The target is a DNA-binding GntR family transcriptional regulator from Rhizobium.

Target sequence: MRTHLEVVHALSDLLRRLRLRPPSQIRFRTIANTPTTVKFSRHELLNALYALEYEGVIALHNDHSFSVLKPSSAI

Starting antibody Fv, numbered sequentially along each chain: VH: QVQLQQPGADLVRPGVSVKLSCKASGYDFTDFNMNWVKQRPGQGLEWIGMIDPGTGTTRLSQKFKDKATLTVDKSSSTAYMQLSSPTSEDSAVYYCARSPSRLQIFQYWGQGTLVTVSA VL: DIVLTQSPASLTVSLGQRATISCRASKSVEYWEGDRLEWYQQKPGQPPKLLIYRASFLASGIPARFSGSGSRTDFTLTINPVEADDVATYYCQQSKEFPPTFGGGTKLEIK

The predicted pose of the binder on its target:
Amino acid sequence: MRTHLEVVHALSDLLRRLRLRPPSQIRFRTIANTPTTVKFSRHELLNALYALEYEGVIALHNDHSFSVLKPSSAI
Amino acid sequence: QVQLQQPGADLVRPGVSVKLSCKASGYDFTDFNMNWVKQRPGQGLEWIGMIDPGTGTTRLSQKFKDKATLTVDKSSSTAYMQLSSPTSEDSAVYYCARSPSRLQIFQYWGQGTLVTVSA
Amino acid sequence: DIVLTQSPASLTVSLGQRATISCRASKSVEYWEGDRLEWYQQKPGQPPKLLIYRASFLASGIPARFSGSGSRTDFTLTINPVEADDVATYYCQQSKEFPPTFGGGTKLEIK
């Protein structure tokens, strides 16, 4: 059983490795279908995204995409 | 540590505009929005509006669009709210509160400034 | 604007008992399969303190005796067991759409 914190860390590591320039927009399905994340449930990933949104790392959009608001060095 | 510092009280004469301050520390001032919330004595909480300190862009609730003006001074990491033409209805505690840019969740609050509009 | 209706307006409980506070939204606060509803505690002379975000997630440093549940329009804050430090007014708040709005508050007292 995975903890919420483990999922948040895995997602943060993924976003950091993408080396995106803020604000870069990513679709949810892009980050859900990687070797790192495919093992997590949709619910686990959404809750991790909510945690990152709360921390100001991302902003969620109505079209099932989100923007990364911090440079990879700050994630 | 994130801190939002507000003066404790301000006594205001009717019709004389007042400018409330909220000094932020412990974070990058331009990374988060600053919000203002009104609470009349013994009453609930009412969102006034917010400002993006990076761009100066504001958003006000419809009720306060002609009452409140929000500004920032980036060099001092201070947010301001000016109340125009104060009346007794404006007597309240005014809080500043920080939120993420796209999410109005208020984890960090100032201690509030009690504004009293004298008769 | 989304109207949040809290009930009861006040309640009195004994130490060690369960307190239950309700918040009903005039329209769904669901966004991205989660609910954008927050709970705050406010003691006299203090600013509100965030307890719960997104209906059920404990804010940093909040003890596990606070919990949130519900979905879409109907939400509950539960305090179990109630301790003396919990005497306060509790507010729900929606973060789904502008303007963010607050419930009318529920005062909790210990008998």
């Amino acid at each position: 059983m995975r903890t919420h914190l483990e999922v948040v860390h895995a997602l943060s590591d993924l976003l950091r490795r993408l080396r995106l320039r803020p604000p870069s927009q990513i679709r949810f399905r892009t980050i859900a279908n990687t070797p790192t994340t495919v093992k997590f449930s949709r619910h686990e990933l959404l809750n991790a995204l909510y945690a990152l949104e709360y921390e100001g790392v991302i902003a969620l959009h109505n079209d099932h995409s989100f923007s990364v608001l911090k440079p990879s060095s700050a994630i | 540590q994130v801190q939002l510092q507000q003066p404790g009280a301000d006594l205001v004469r009717p019709g004389v505009s007042v400018k409330l301050s909220c000094k932020a520390s412990g974070y990058d001032f331009t990374d988060f929005n600053m919000n203002w919330v009104k609470q009349r004595p013994g009453q609930g909480l009412e969102w006034i509006g917010m400002i993006d300190p990076g761009t100066g862009t504001t958003r006000l609730s419809q009720k306060f669009k002609d009452k409140a003006t929000l500004t920032v001074d980036k060099s001092s990491s201070t947010a301001y709210m000016q109340l125009s033409s104060p009346t007794s209805e404006d007597s309240a505690v005014y809080y500043c509160a920080r939120s993420p840019s796209r999410l109005q969740i208020f984890q960090y609050w100032g201690q509030g400034t009690l504004v009293t509009v004298s008769a | 604007d989304i109207v949040l209706t809290q009930s009861p307006a006040s309640l009195t409980v004994s130490l060690g008992q369960r307190a239950t506070i309700s918040c009903r939204a005039s329209k769904s606060v669901e966004y991205w399969e989660g609910d954008r509803l927050e709970w705050y505690q406010q003691k006299p002379g203090q600013p509100p303190k965030l307890l719960i975000y997104r209906a059920s997630f404990l804010a940093s440093g909040i003890p596990a005796r606070f919990s949130g549940s519900g979905s879409r329009t109907d939400f509950t804050l539960t305090i179990n067991p109630v301790e003396a430090d919990d005497v306060a007014t509790y507010y729900c708040q929606q973060s789904k759409e502008f303007p963010p709005t607050f419930g009318g508050g529920t005062k909790l007292e210990i008998k």

All structures and binding changes here are computed predictions, not measurements.

## Mutant 1

The starting design is the first reference. Its heavy Leu103 rests against target Glu53, and heavy Ile105 against target Tyr54. Do heavy Leu103Arg and Ile105Val together make a stronger binder or a weaker one?

Prediction: A weaker one, so the reference stays. The model cannot place this mutant reliably. Arginine may crowd the site despite the nearby acid, or valine may be too short to reach the ring.

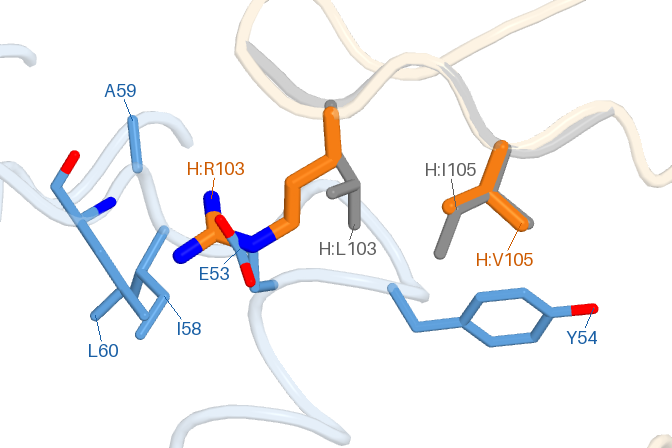
Heavy Leu103Arg and Ile105Val are overlaid on the reference near target Glu53 and Tyr54, with old side chains gray, new ones orange and target residues blue. Dashes in these pictures mark polar contacts in a single prediction; a bond that most other predictions lack is treated as absent in the text.

## Mutant 2

Light Tyr53, a framework residue, lies against target Tyr54. How would light Tyr53Asn change engagement with the target?

Prediction: Engagement stays about the same, and the replacement is not kept. The light-chain ring may be dispensable here, although the mutant's uncertain placement leaves the result unexplained.

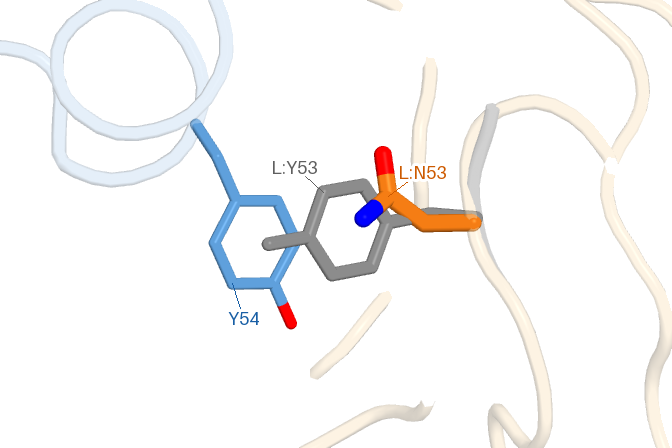
Light Tyr53Asn is overlaid on the reference beside target Tyr54.

## Mutant 3

In CDR-L1, light Tyr31 hydrogen-bonds to the target backbone at Leu60 and Asn62, and also bonds with and leans on the Asn62 side chain. Light Arg36 forms a salt bridge with target Glu53. If only improved binders are worth making, does light Tyr31Phe with Arg36Lys qualify?

Prediction: It qualifies; computed binding goes up, and this becomes the reference. Light Phe31 packs against target Leu60, His61 and Asn62, while light Lys36 keeps the salt bridge. Ring packing appears to suffice without the hydroxyl, but either replacement could supply the gain.

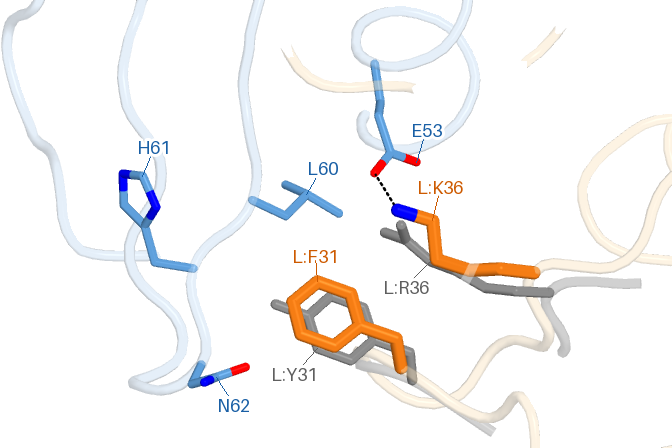
Light Tyr31Phe and Arg36Lys appear with target Glu53, Leu60, His61 and Asn62.

## Mutant 4

Heavy Gln107, in CDR-H3, hydrogen-bonds to target Tyr54. What does heavy Gln107Leu do to complex formation?

Prediction: Complex formation is strongly disfavored, so glutamine stays. No dependable arrangement emerges. Leucine's side chain cannot hydrogen-bond, which suggests that this position needs a polar tip.

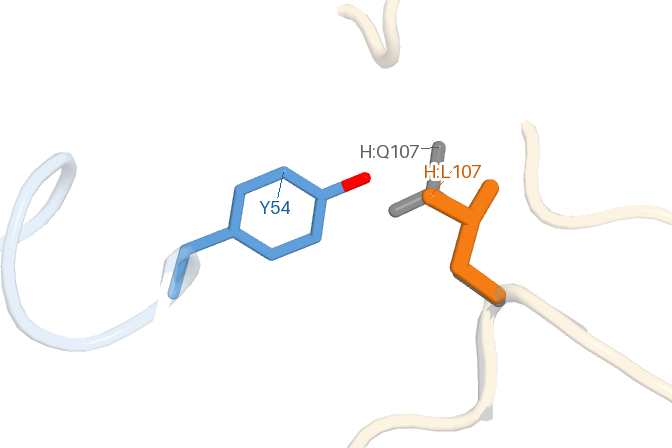
Heavy Gln107Leu is superimposed on the reference next to target Tyr54.

## Mutant 5

Light Phe31 lies along target Leu60, His61 and Asn62. Is the light Phe31Trp mutant a better binder than the reference?

Prediction: No, it is a poorer binder and is set aside. Its contacts are uncertain. Tryptophan is still aromatic, but its larger double ring may fit this stretch less well.

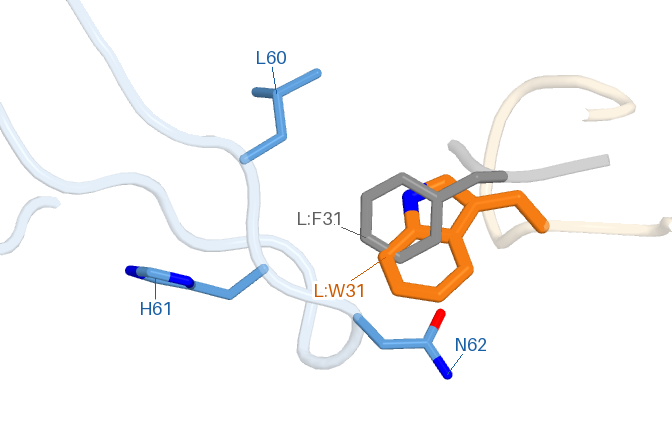
Light Phe31Trp is shown with target Leu60, His61 and Asn62.

## Mutant 6

Heavy Ile105 touches target Tyr54. Light Trp32 nestles among target Phe28, Leu46, Leu49, Leu60, His64 and Ser65. It also hydrogen-bonds to the backbone of target His61 and, through its own backbone, to target Tyr50. Is heavy Ile105Leu with light Trp32Gln stronger or weaker than the reference?

Prediction: Far weaker, and neither replacement is kept. The complex cannot be modelled with confidence. Losing a large ring from a largely hydrophobic pocket is the likeliest cause, though heavy Leu105 may contribute.

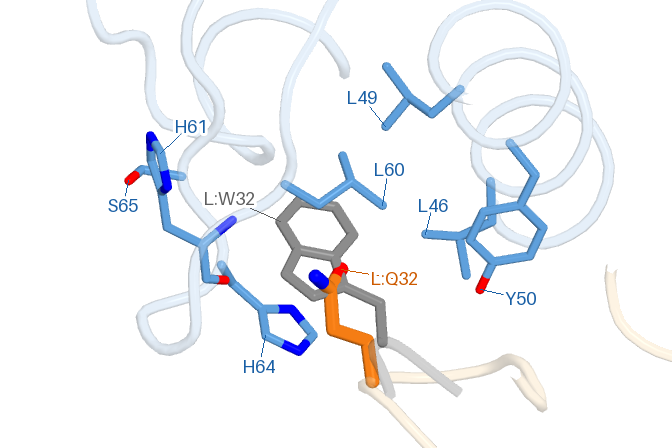
Light Trp32Gln is overlaid on the reference among target Leu46, Leu49, Tyr50, Leu60 and His61.

## Mutant 7

Light Phe31 covers target Leu60 to Asn62, and light Trp32 fills the adjoining pocket. How would light Phe31Asp with Trp32Glu change engagement?

Prediction: Engagement weakens greatly, so both rings remain. The new contacts cannot be assigned. Carboxylates are costly to remove from water and probably substitute poorly for rings against the target's leucines.

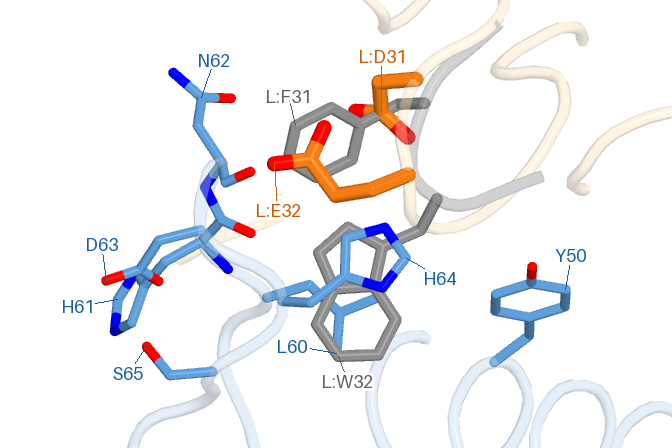
Light Phe31Asp and Trp32Glu are superimposed on the reference near target Tyr50 and Leu60 through Ser65.

## Mutant 8

Light Trp32 reaches both the target's helical residues, such as Leu46, and its strand residues, such as Leu60. On a budget reserved for improved binding, does light Trp32Ser qualify?

Prediction: It does not; expected binding falls steeply, and the reference holds. No reliable structure results, but serine presumably leaves the pocket empty. This single replacement shows that losing the tryptophan can be very costly on its own.

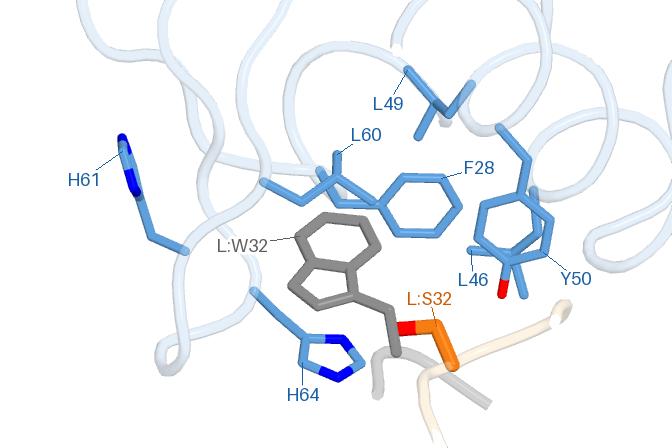
Light Trp32Ser is overlaid on the reference amid target Phe28, Leu46, Leu49 and Leu60.

## Mutant 9

Light Arg54, in CDR-L2, leans on target Tyr50 and forms a salt bridge with target Glu53. How does light Arg54Ile affect complex formation?

Prediction: It is heavily disfavored, and arginine is retained. The model finds no convincing placement. Isoleucine lacks both the charge and the reach that probably let arginine serve the acid and the ring at once.

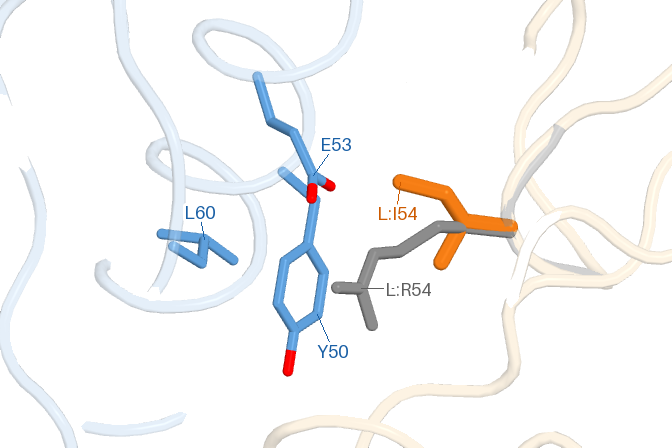
Light Arg54Ile is laid over the reference beside target Tyr50, Glu53 and Leu60.

## Mutant 10

Heavy Ile105 contacts target Tyr54, and light Phe31 contacts target Leu60, His61 and Asn62. Does heavy Ile105Leu with light Phe31His bind better than the reference?

Prediction: No, it is a much poorer binder and is dropped. Its geometry is unresolved. The smaller, more polar histidine may pack less well, or leucine's different branching may suit target Tyr54 badly; the pair does not separate these effects.

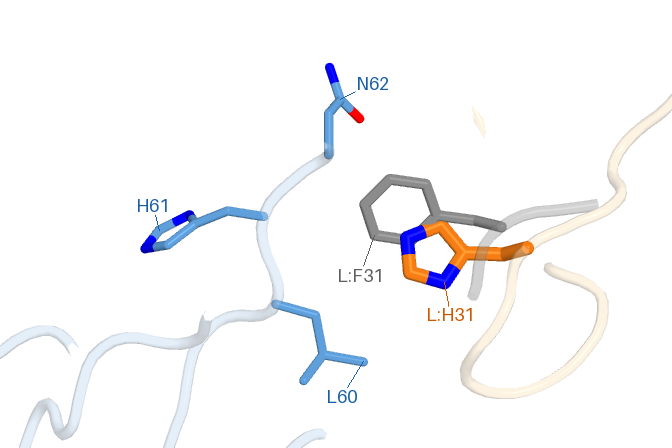
Light Phe31His is overlaid on the reference along target Leu60, His61 and Asn62.

## Mutant 11

Heavy Gln107 hydrogen-bonds to target Tyr54, and the backbone of light Gly34 to target Tyr50. Do heavy Gln107Lys and light Gly34Lys give a stronger binder or a weaker one?

Prediction: A stronger binder, which becomes the reference. Light Lys34 lies against target Tyr50, while heavy Lys107 only grazes target Tyr54 and Glu55. Added packing may help, as may positive charge near the target's glutamates, but neither lysine can be credited alone.

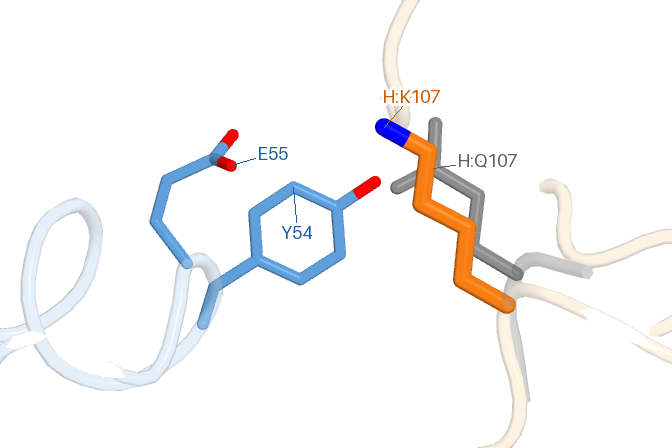
Heavy Gln107Lys appears beside target Tyr54 and Glu55.

## Mutant 12

Heavy Leu103, in CDR-H3, sits against target Glu53. How would heavy Leu103Ala change engagement?

Prediction: It strengthens engagement, and the mutant becomes the reference. Alanine still touches target Glu53. Elsewhere, light Tyr53 now meets target Tyr50, while light Ala59 packs against target Tyr54 and light Ser60 hydrogen-bonds to it. Trimming the heavy-chain residue may let the light chain settle closer to the helix.

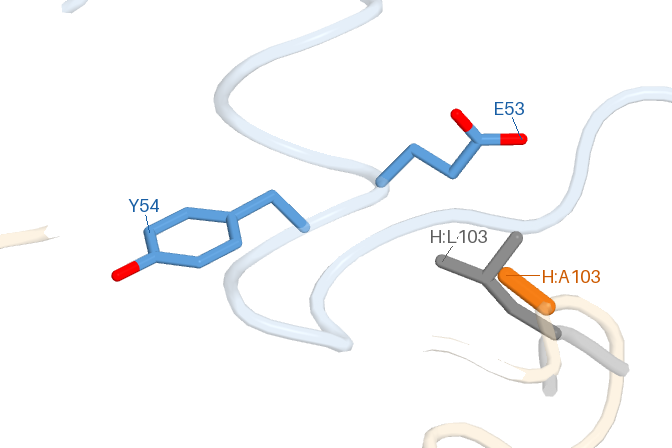
Heavy Leu103Ala is shown with target Glu53 and Tyr54.

## Mutant 13

Light Lys36 forms a salt bridge with target Glu53, and light Ser60 hydrogen-bonds to target Tyr54 through both backbone and side chain. If only gains in binding count, does light Lys36Trp with Ser60Phe qualify?

Prediction: It does not; modelled binding drops sharply, and the reference is unchanged. The mutant's placement is doubtful. Both replacements trade polar side-chain interactions for bulk, and either could crowd the helix.

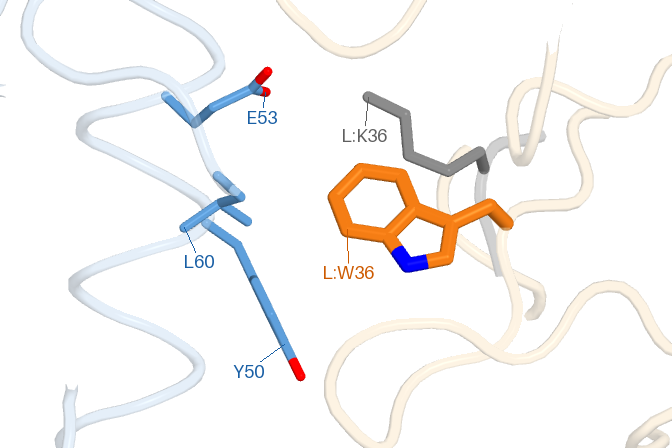
Light Lys36Trp appears with target Tyr50, Glu53 and Leu60.

## Mutant 14

Heavy Phe32, in CDR-H1, just brushes target Glu55 and Gly56. What does heavy Phe32Tyr do to complex formation?

Prediction: It leaves complex formation essentially unaffected and is not carried forward. The tyrosine hydrogen-bonds to target Lys70 and the backbone of target Glu55. These bonds may merely replace ones made with water.

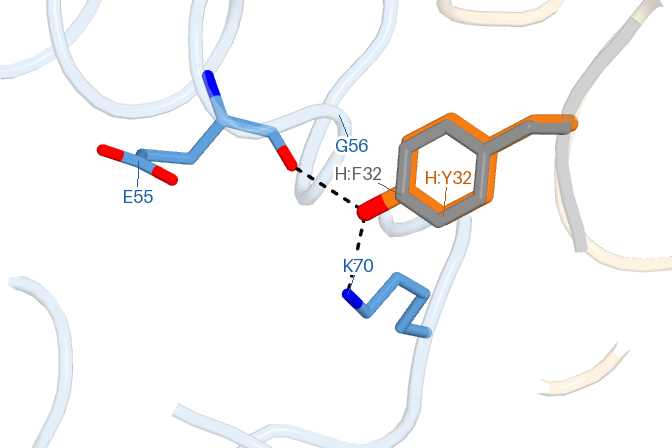
Heavy Phe32Tyr is shown near target Glu55, Gly56 and Lys70.

## Mutant 15

Light Phe31 rests on target Leu60 to Asn62, and light Lys34 on target Tyr50. Is light Phe31His with Lys34Trp a better binder than the reference?

Prediction: No, it is far poorer and is discarded. No trustworthy contacts emerge. Light His31 also features in mutant 10, which casts suspicion on it, but it is never tested alone, and a rigid tryptophan may fit poorly where lysine can flex.

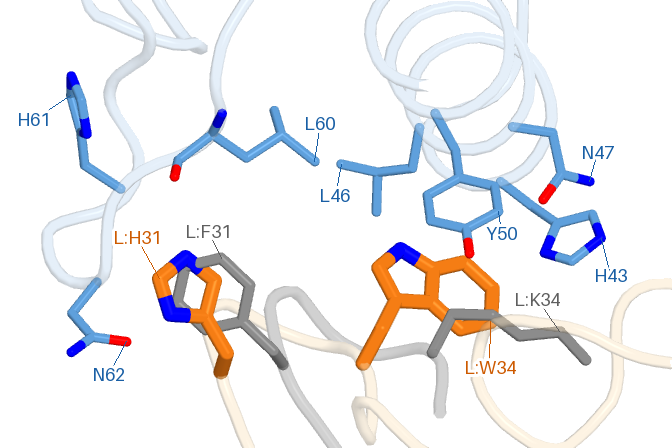
Light Phe31His and Lys34Trp appear with target Leu46, Asn47, Tyr50 and Leu60 through Asn62.

## The resulting design

Mutant 12 is the best overall and is predicted to bind far better than the start. It carries heavy Leu103Ala and Gln107Lys with light Tyr31Phe, Gly34Lys and Arg36Lys. In its confidently modelled interface, heavy Lys107 packs against target Tyr54 and forms a salt bridge with target Glu55.

Final sequence: VH: QVQLQQPGADLVRPGVSVKLSCKASGYDFTDFNMNWVKQRPGQGLEWIGMIDPGTGTTRLSQKFKDKATLTVDKSSSTAYMQLSSPTSEDSAVYYCARSPSRAQIFKYWGQGTLVTVSA VL: DIVLTQSPASLTVSLGQRATISCRASKSVEFWEKDKLEWYQQKPGQPPKLLIYRASFLASGIPARFSGSGSRTDFTLTINPVEADDVATYYCQQSKEFPPTFGGGTKLEIK

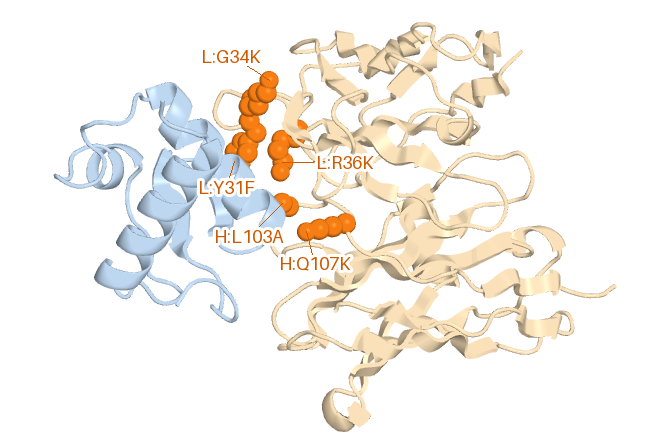
The whole final complex shows the target in pale blue and the binder in pale orange, with side chains that differ from the start as orange spheres.

## What this target wants

The predictions favor tryptophan at light 32, filling the pocket lined by target Phe28, Leu46, Leu49 and Leu60, with phenylalanine beside it at light 31. They also favor complementary charges: light Lys36 and Arg54 at target Glu53, and heavy Lys107 at target Glu55. Light Glu33 pairs with target Arg42, though no mutant tests it.

Target Tyr50 and Tyr54 offer packing surfaces, the first for the long side chains of light Lys34 and Arg54, the second for heavy Ile105 and light Leu50 and Ala59, with light Ser60 adding hydrogen bonds. Heavy 103 does best as a small alanine.

The predictions argue against small or polar side chains at light 32, tryptophan at light 31, and branched hydrophobic residues at light 54 or heavy 107. On the less direct evidence of paired replacements, they also discourage histidine or aspartate at light 31, arginine at heavy 103, and bulky rings at light 34, 36 and 60.